Refining a minibinder against a Caulobacter DUF3299 protein

The target, a DUF3299 domain-containing protein from Caulobacter, is modelled with this sequence: MILRRRLLTGAVALAALAPLSRARAHPGGDEQDISRDPMWAVLAATTLSQSPPDYAYQAQYPTEVRRLDGREIEISGFITPLSMERHARQFLLTRYAIDCCPENQPNELVEVLAEQPVLQQKSEQVRLRGRFQVQDNGQVGLLFRLAGAALV

The starting design is a helical minibinder of 84 residues: MREEEIKEVLRRMREFARENPELKDIDKREAREIFHEKAREILRERGYDLEEFDEYYEKNAERFDNLIGAGLPFKPLADFVRSL

Structure prediction before any mutation:
Amino acid sequence: MILRRRLLTGAVALAALAPLSRARAHPGGDEQDISRDPMWAVLAATTLSQSPPDYAYQAQYPTEVRRLDGREIEISGFITPLSMERHARQFLLTRYAIDCCPENQPNELVEVLAEQPVLQQKSEQVRLRGRFQVQDNGQVGLLFRLAGAALV
Amino acid sequence: MREEEIKEVLRRMREFARENPELKDIDKREAREIFHEKAREILRERGYDLEEFDEYYEKNAERFDNLIGAGLPFKPLADFVRSL
Repeated sequence: MILRRRLLTGAVALAALAPLSRARAHPGGDEQDISRDPMWAVLAATTLSQSPPDYAYQAQYPTEVRRLDGREIEISGFITPLSMERHARQFLLTRYAIDCCPENQPNELVEVLAEQPVLQQKSEQVRLRGRFQVQDNGQVGLLFRLAGAALV
Repeated sequence: MREEEIKEVLRRMREFARENPELKDIDKREAREIFHEKAREILRERGYDLEEFDEYYEKNAERFDNLIGAGLPFKPLADFVRSL
């Protein structure tokens, strides 16, 4: 059976629509698996909602985040690969390390477009400098981009 | 128009995810297979080559897994449709 809808229908659906505006950090992380860069608290104040009829993602960017749009920033975090390449120019930078911790929420991800390929290692933080952009792509829910990015 | 087609495919995938909220709570690799079958259904209706899609989906399994873990499973699907 590929579709499991009939086992868990109805009651759970409303919880799945909860906004991403939660202030809580992911439980279960430790210092090695969490970026302590204060930029994450700034970005994580962004909320994401979906509403009828198409339930496309709608982001509410705080003024502080809007002011970063188009500006060069530095941010530390963990690499989450978007490809099988050992070195890649496109990947996610995340607040929490992948595979060891609670899931990153959409406001805890930055899509990176790097100037040169970066080793896609998952275990240690990297620090990136690049042009920060809000990206209001309601179809896929990626909220932020760091363009022209380079390791610091 | 390709972008309108992408929007419709993604709308249906979002609807499916909302109708099946338990997919956030199961193993992401199992969820990936479930999303694969739903995407196949949608793409078949729209005339896409399912063999080519299946090959793409398997080659990008880690990409799908990582995005499913983040609650955003649909970008690689949009990339596939856009690449055609």

The site consists mostly of target loops, together with strand residues such as Thr80 and Leu109. From the binder's first helix, Arg14 hydrogen bonds to the backbone of target Asp54, Tyr55 and Gln139. On its fourth helix, Glu62 forms a salt bridge with target Lys122, and in the following loop Leu72 rests against target Leu109 and Gly141. All structures here are predictions, and binding effects are computed from their interfaces rather than measured.

Each candidate adds mutations to the running best, which at first is the starting binder.

The first candidate combines Asn66 to Phe, Gly71 to Phe, Leu72 to Ser and Lys75 to Tyr, and likely ranks far below the running best. Originally, Asn66 touches target Thr80, Leu72 meets target Leu109, and Lys75 lies against target Val140 and Leu142. The mutant cannot be placed reliably. Adding aromatic bulk while removing a leucine may spoil the fit of this stretch.

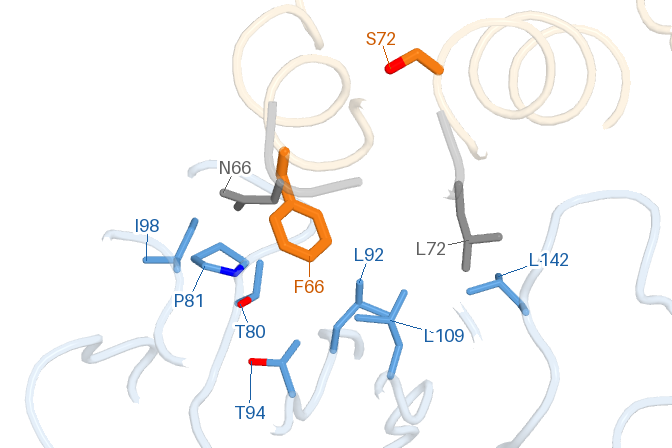
Asn66 to Phe and Leu72 to Ser, with old side chains in gray, new ones in orange, and target residues including Thr80, Leu92 and Leu109 in blue. These views use one predicted model apiece and draw its polar contacts as dashes; some don't hold up in repeat predictions, and the text doesn't count them.

Predicted affinity following Arg14 to Gln, Glu37 to Gln, Glu62 to Ile and Gly71 to Ile turns out much lower. No dependable complex emerges. Glutamine lacks the reach and the guanidinium group with which Arg14 engages the target backbone, and isoleucine cannot pair with target Lys122, so either change may contribute.

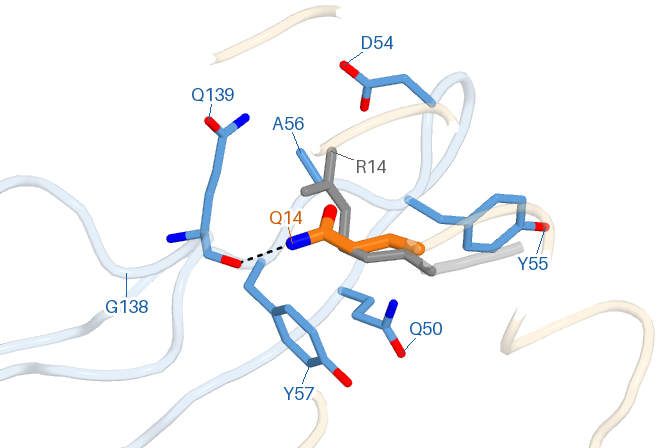
Arg14 to Gln, with target Asp54, Tyr55, Ala56 and Gln139.

If the binder acquires Glu19 to Phe and Glu62 to His, the complex is expected to be far less stable. Glu19, on the first helix, only grazes target Arg5, whereas Glu62 pairs with target Lys122. Both acids become largely uncharged rings. Lost charge attraction is a possible cause, but the new arrangement is too uncertain to show it.

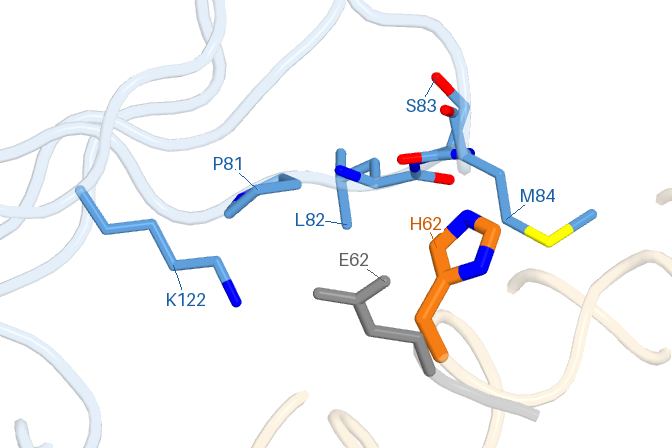
Glu62 to His, laid onto the earlier pose, with target Met84 and Lys122.

The combination of Lys59 to Glu, Asn66 to Asp, Leu72 to Val and Pro73 to Gly is predicted to reduce affinity relative to the running best. The old contacts include Asn66 with target Thr80 and Leu72 with target Leu109; the new ones are unresolved. Valine's shorter reach and glycine's flexibility might loosen the binder's loop, though no mutation can be singled out.

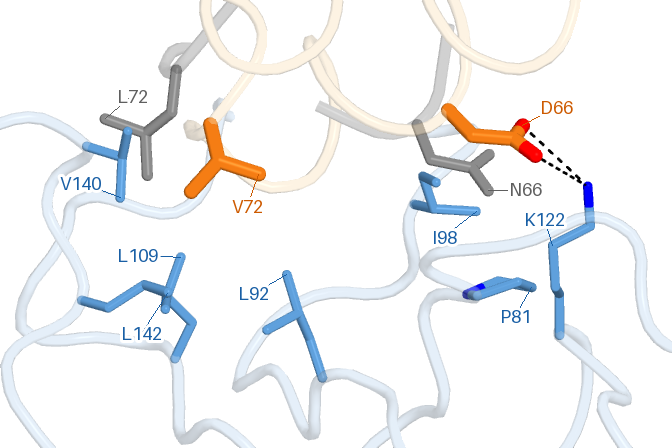
Leu72 to Val and Asn66 to Asp, with target Leu92, Ile98, Leu109 and Lys122.

The computed verdict on Leu10 to Ala, Glu62 to Lys, Arg63 to Thr and Pro76 to Phe is reduced binding. In the running best, Leu10 leans on target Gln139 and Arg63 hydrogen bonds to the backbone of target Leu82. The candidate has no trustworthy placement. Shorter side chains may forfeit these contacts, and Lys62 could repel target Lys122.

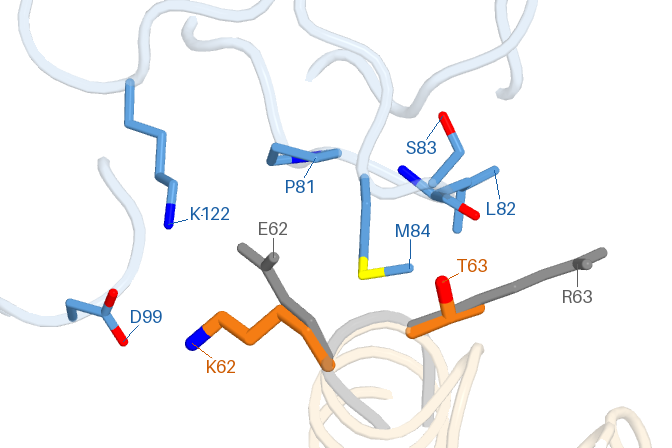
Arg63 to Thr and Glu62 to Lys, laid onto the earlier pose, with target Leu82 and Lys122.

Together, Lys7 to Leu, Lys28 to Asp, Glu30 to Gln and Glu62 to Phe are modelled as affinity-reducing. Beforehand, Lys7 touches target Gln139, and Lys28, on the third helix, brushes target Ile98. The new geometry is uncertain, but phenylalanine cannot keep the salt bridge to target Lys122, and Asp28 may be poorly suited to the neighbourhood of target Asp99.

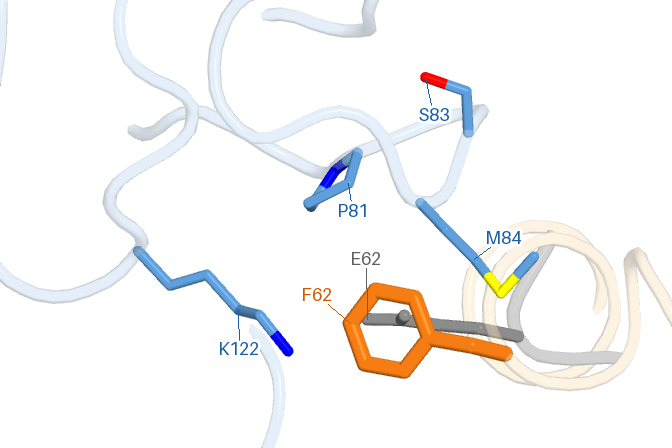
Glu62 to Phe, laid onto the earlier pose, with target Pro81, Met84 and Lys122.

With Arg14 to Met and Asn66 to Phe, the binder likely ranks far below the running best. No convincing binding mode is found. Methionine could mimic arginine's packing against target Tyr55 and Ala56, but its side chain donates no hydrogen bonds. Phenylalanine may also be too large where Asn66 meets target Thr80.

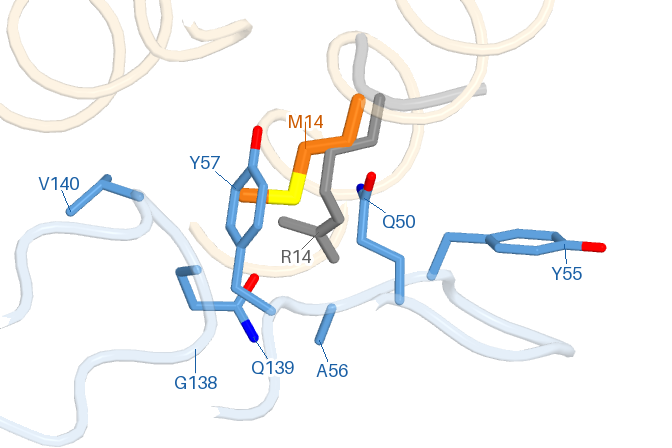
Arg14 to Met, laid onto the earlier pose, with target Tyr55, Ala56 and Gln139.

Computed affinity after Leu10 to Ile, Arg18 to Glu, Glu19 to Pro and Glu22 to Asn comes out much lower. Leu10 and Arg18 originally contact target Gln139 and Tyr55, respectively, while the two glutamates scarcely reach the target. The mutant's contacts cannot be assigned. Proline lacks a backbone amide hydrogen and may distort the binder's first helix.

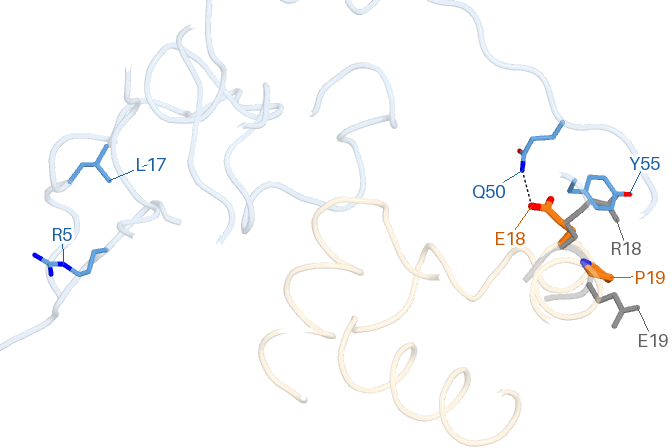
Arg18 to Glu and Glu19 to Pro, with target Arg5, Gln50 and Tyr55.

A candidate with Lys7 to Asn, Arg18 to Leu, Lys28 to Arg and Glu62 to Asp is predicted to preserve affinity, and the running best stays. The binder shifts. Asn7 still touches target Gln139, Leu18 lies against target Gln50 as well as Tyr55, and Arg28 gains a salt bridge to target Glu103. The shorter Asp62 loses the bridge to target Lys122, so gains and losses may cancel.

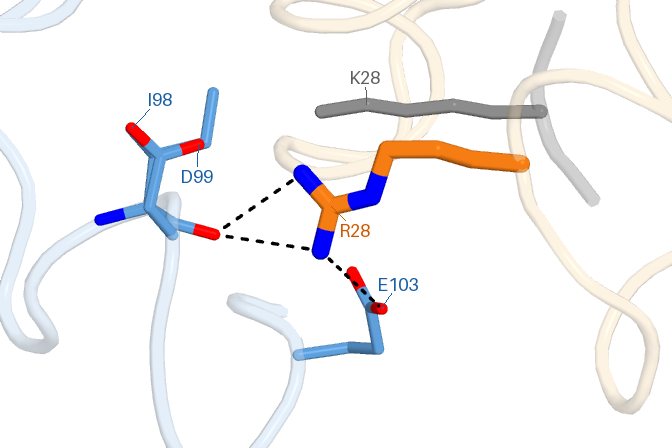
Lys28 to Arg, with target Ile98, Asp99 and Glu103.

Once the binder acquires Ala31 to Lys and Asn66 to Asp, the complex is expected to be far more stable, and this candidate becomes the running best. Ala31, on the third helix, has no steady partner, but the longer, positive Lys31 reaches target Glu103. Position 66 leaves target Thr80 to sit against target Ile98 and form a salt bridge with target Lys122, despite the like charge of target Asp99 nearby.

The binder also moves. Its Lys28 now hydrogen bonds to the backbone of target Ile98, and its Gly69 backbone to target Asn104, while its Lys75 leaves target Leu142. The new charge pairs plausibly settle the binder against this target loop, although the two mutations' shares cannot be separated.

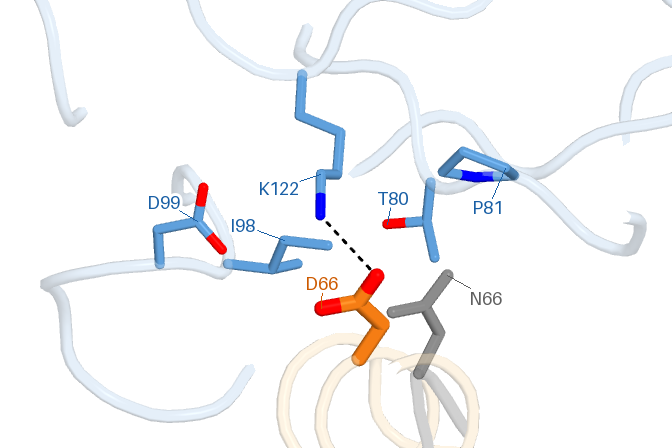
Asn66 to Asp, with target Thr80, Ile98, Asp99 and Lys122.

Against this new running best, Glu22 to Pro, Leu50 to Ala, Leu72 to Ser and Ala78 to Glu are predicted to reduce affinity sharply. Of the replaced residues, only Leu72 is well engaged, nestling among target Leu92, Leu109, Gly141 and Leu142. A small, polar serine probably serves this hydrophobic patch poorly, though the candidate yields no reliable complex to confirm it.

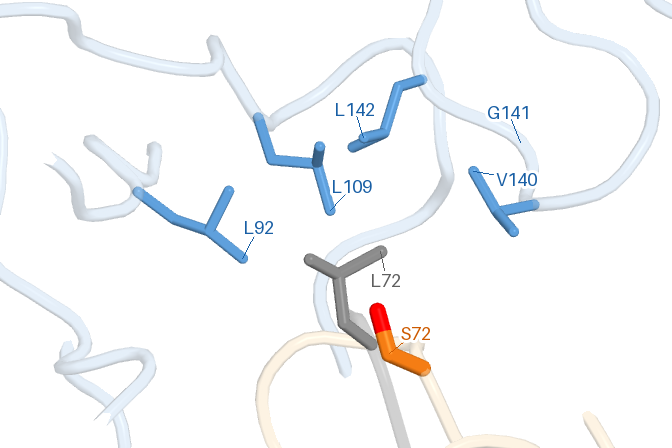
Leu72 to Ser, with target Leu92, Leu109, Gly141 and Leu142.

For Leu10 to His, Glu22 to Arg, Lys31 to Tyr and Ala70 to Ile, the predicted verdict is greatly reduced binding. The binder's position becomes uncertain. Tyrosine cannot replace the salt bridge from Lys31 to target Glu103, isoleucine may crowd the place where Ala70 meets target Thr80, and histidine may disturb the packing against target Gln139.

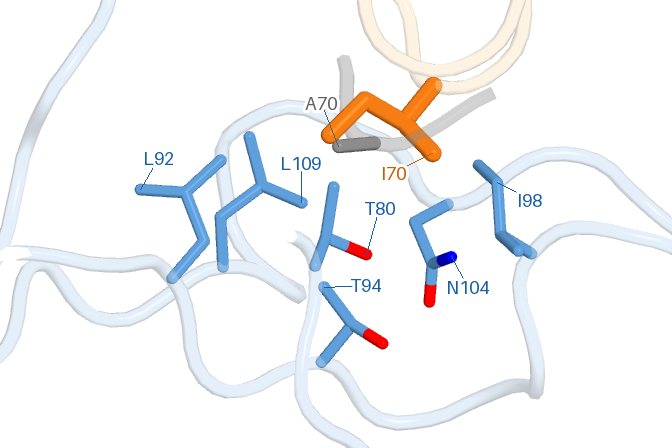
Ala70 to Ile, with target Thr80, Leu92, Thr94 and Leu109.

The set Asp25 to Asn, Arg63 to Val, Asp66 to Thr and Leu72 to Ser is modelled as strongly affinity-reducing. In a shifted complex, Val63 touches target Leu82 instead of Ser83, and Thr66 meets target Thr80 with no bridge to target Lys122. Ser72 leaves the hydrophobic patch and merely skims target Tyr57. Binder Gly69 also loses its hydrogen bonds to target Asn104, showing how effects spread to unmutated positions.

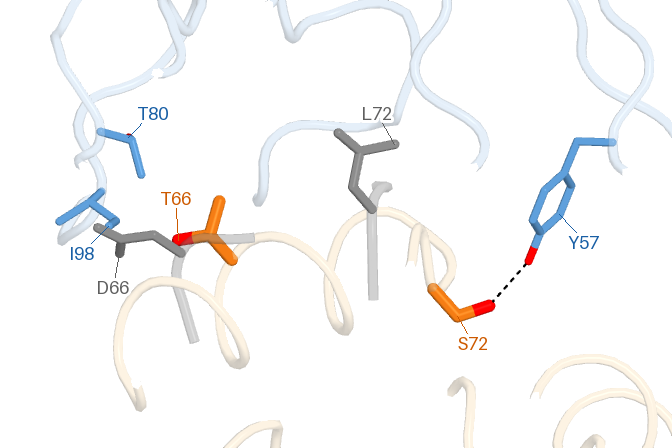
Leu72 to Ser and Asp66 to Thr, with the old binder laid onto the new pose, and target Tyr57, Thr80 and Ile98.

With Leu23 to Gln and Asp66 to His, the binder likely falls far below the running best. Position 23 has no steady target contact before or after. His66 touches target Pro81 and Ile98 but loses the salt bridge to target Lys122, and the binder shifts, breaking the bonds between its Gly69 and target Asn104. This suggests that the negative charge matters, although Gln23 could also unsettle the binder's fold.

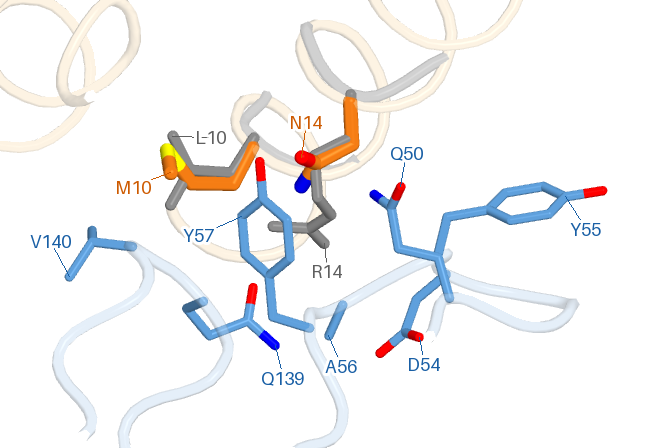
Arg14 to Asn and Leu10 to Met, laid onto the earlier pose, with target Asp54, Tyr55 and Gln139.

That comparison concerns a separate candidate, which in order of testing comes just before the His66 one. Predicted affinity following its mutations, Leu10 to Met, Arg14 to Asn, Ile68 to Val and Ala70 to Glu, turns out much lower. No dependable arrangement is found. Asparagine is probably too short to reproduce Arg14's hydrogen bonds, and glutamate brings bulk and charge to the contact with target Thr80.

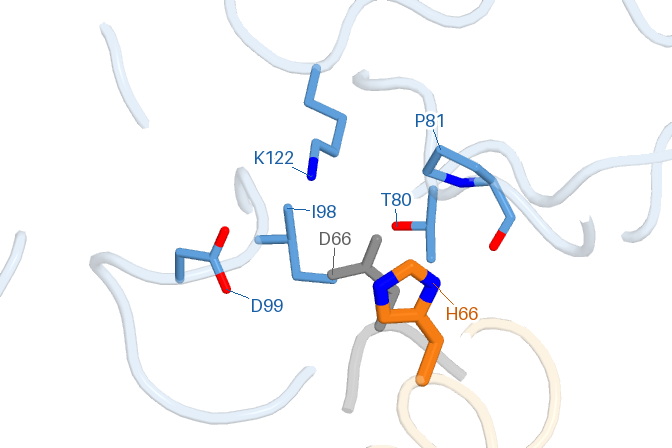
Asp66 to His, with target Pro81, Ile98, Asp99 and Lys122.

Should the binder acquire Arg11 to Glu, Ile26 to Pro, Lys28 to Tyr and Asp66 to Pro, the complex is expected to be far less stable. Arg11 originally rests on target Asp54, which glutamate might repel, and Lys28 bonds to the backbone of target Ile98. Pro66 removes a charged partner of target Lys122 and may bend the fourth helix. The new contacts remain unresolved.

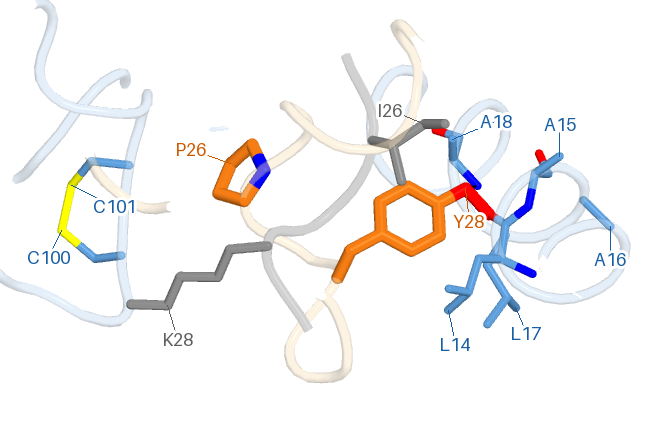
Lys28 to Tyr and Ile26 to Pro, with target Leu14, Leu17, Cys100 and Cys101.

The computed verdict on Glu15 to Arg and Arg18 to Glu is essentially unchanged binding, so the running best stays. Unlike Glu15, Arg15 reaches target Tyr55, and Glu18 keeps contact with the same residue. Binder Arg11 adds a contact with target Pro53, and binder Arg63 bonds to the backbone of target Leu82. Extra contacts evidently do not guarantee a predicted gain.

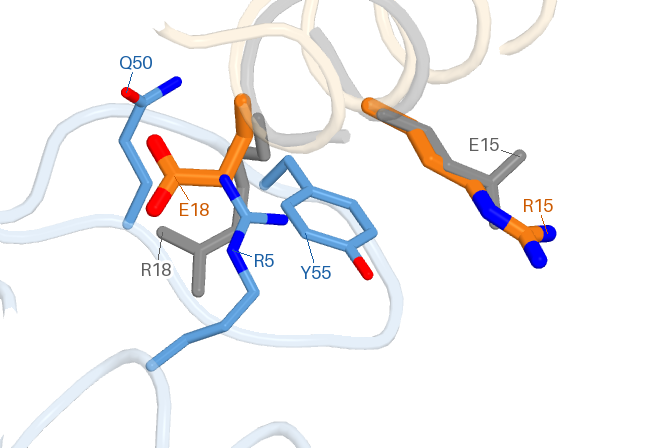
Arg18 to Glu and Glu15 to Arg, with the old binder laid onto the new pose, and target Arg5, Gln50 and Tyr55.

Leu10 to Tyr, Ile26 to Met, Gly69 to Asp and Lys75 to Arg are together modelled as strongly affinity-reducing. Tyr10 meets target Val140 instead of Gln139. Asp69 keeps the backbone bonds to target Asn104 but brings negative charge close to target Asp99 and Glu103. Repulsion may help drive the accompanying shift, in which binder Lys28 loses its bond to target Ile98 and binder Leu72 leaves target Leu109 and Gly141.

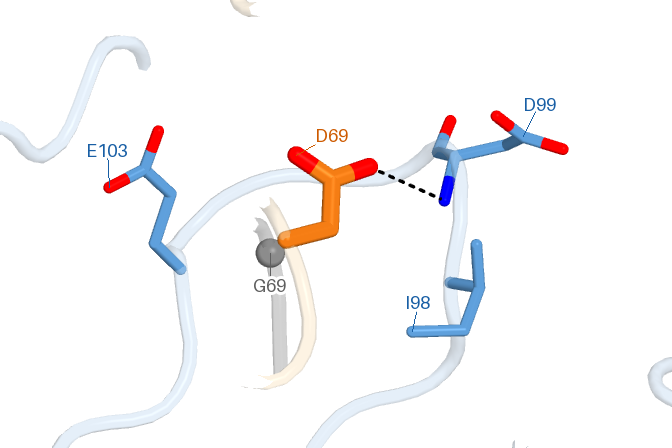
Gly69 to Asp, with target Ile98, Asp99 and Glu103.

With Ile6 to Val, Glu15 to Arg, Arg18 to Ile and Ile26 to Leu, the binder likely ranks above the running best, and replaces it. Positions 6 and 26 still make little or no target contact. Arg15 gains a contact with target Tyr55, and Ile18 covers target Gln50 as well as Tyr55. Binder Arg14 and Leu67 add packing against target Tyr57 and Leu82, respectively. A closer fit around target Tyr55 may contribute, but similar contacts arose in neutral candidates, so the credit belongs to the set.

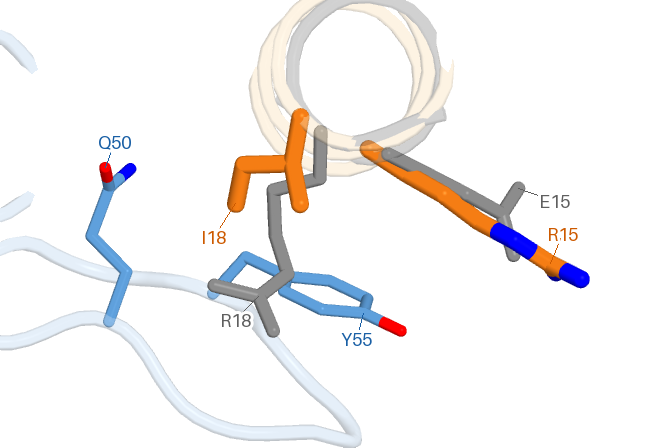
Arg18 to Ile and Glu15 to Arg, with the old binder laid onto the new pose, and target Gln50 and Tyr55.

The best design overall carries Ile6 to Val, Glu15 to Arg, Arg18 to Ile, Ile26 to Leu, Ala31 to Lys and Asn66 to Asp. Its interface is modelled with confidence, and it is predicted to bind far better than the start.

Its sequence is: MREEEVKEVLRRMRRFAIENPELKDLDKREKREIFHEKAREILRERGYDLEEFDEYYEKNAERFDDLIGAGLPFKPLADFVRSL

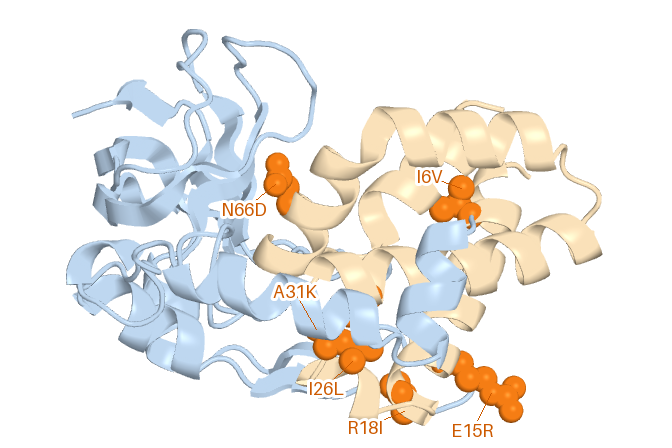
The whole final complex, with the target in pale blue, the binder in pale orange, and side chains that differ from the start as orange spheres.

The predictions favor a binder that engages three parts of this target. At the loops bearing target Tyr55 and Gln139, they favor arginine at binder position 14 for its hydrogen bonds to the backbone, supported by Leu10 and by packing from positions 15 and 18. At the hydrophobic patch of target Leu92, Leu109 and Leu142, they favor a full-sized nonpolar side chain, leucine, at binder position 72. Around the target's charged residues, they favor complementary partners: binder Lys28 and Lys31 for target Asp99 and Glu103, and binder Glu62 and Asp66 for target Lys122. Small residues suit binder positions 69 and 70, which lie against target Asn104 and Thr80.

The predictions argue against replacing binder Arg14 or Asp66, shrinking binder Leu72, putting an acid at binder position 28 or 69, and introducing proline into the interface helices. Because every candidate changes several residues, these preferences are inferences, firmest where different combinations point the same way.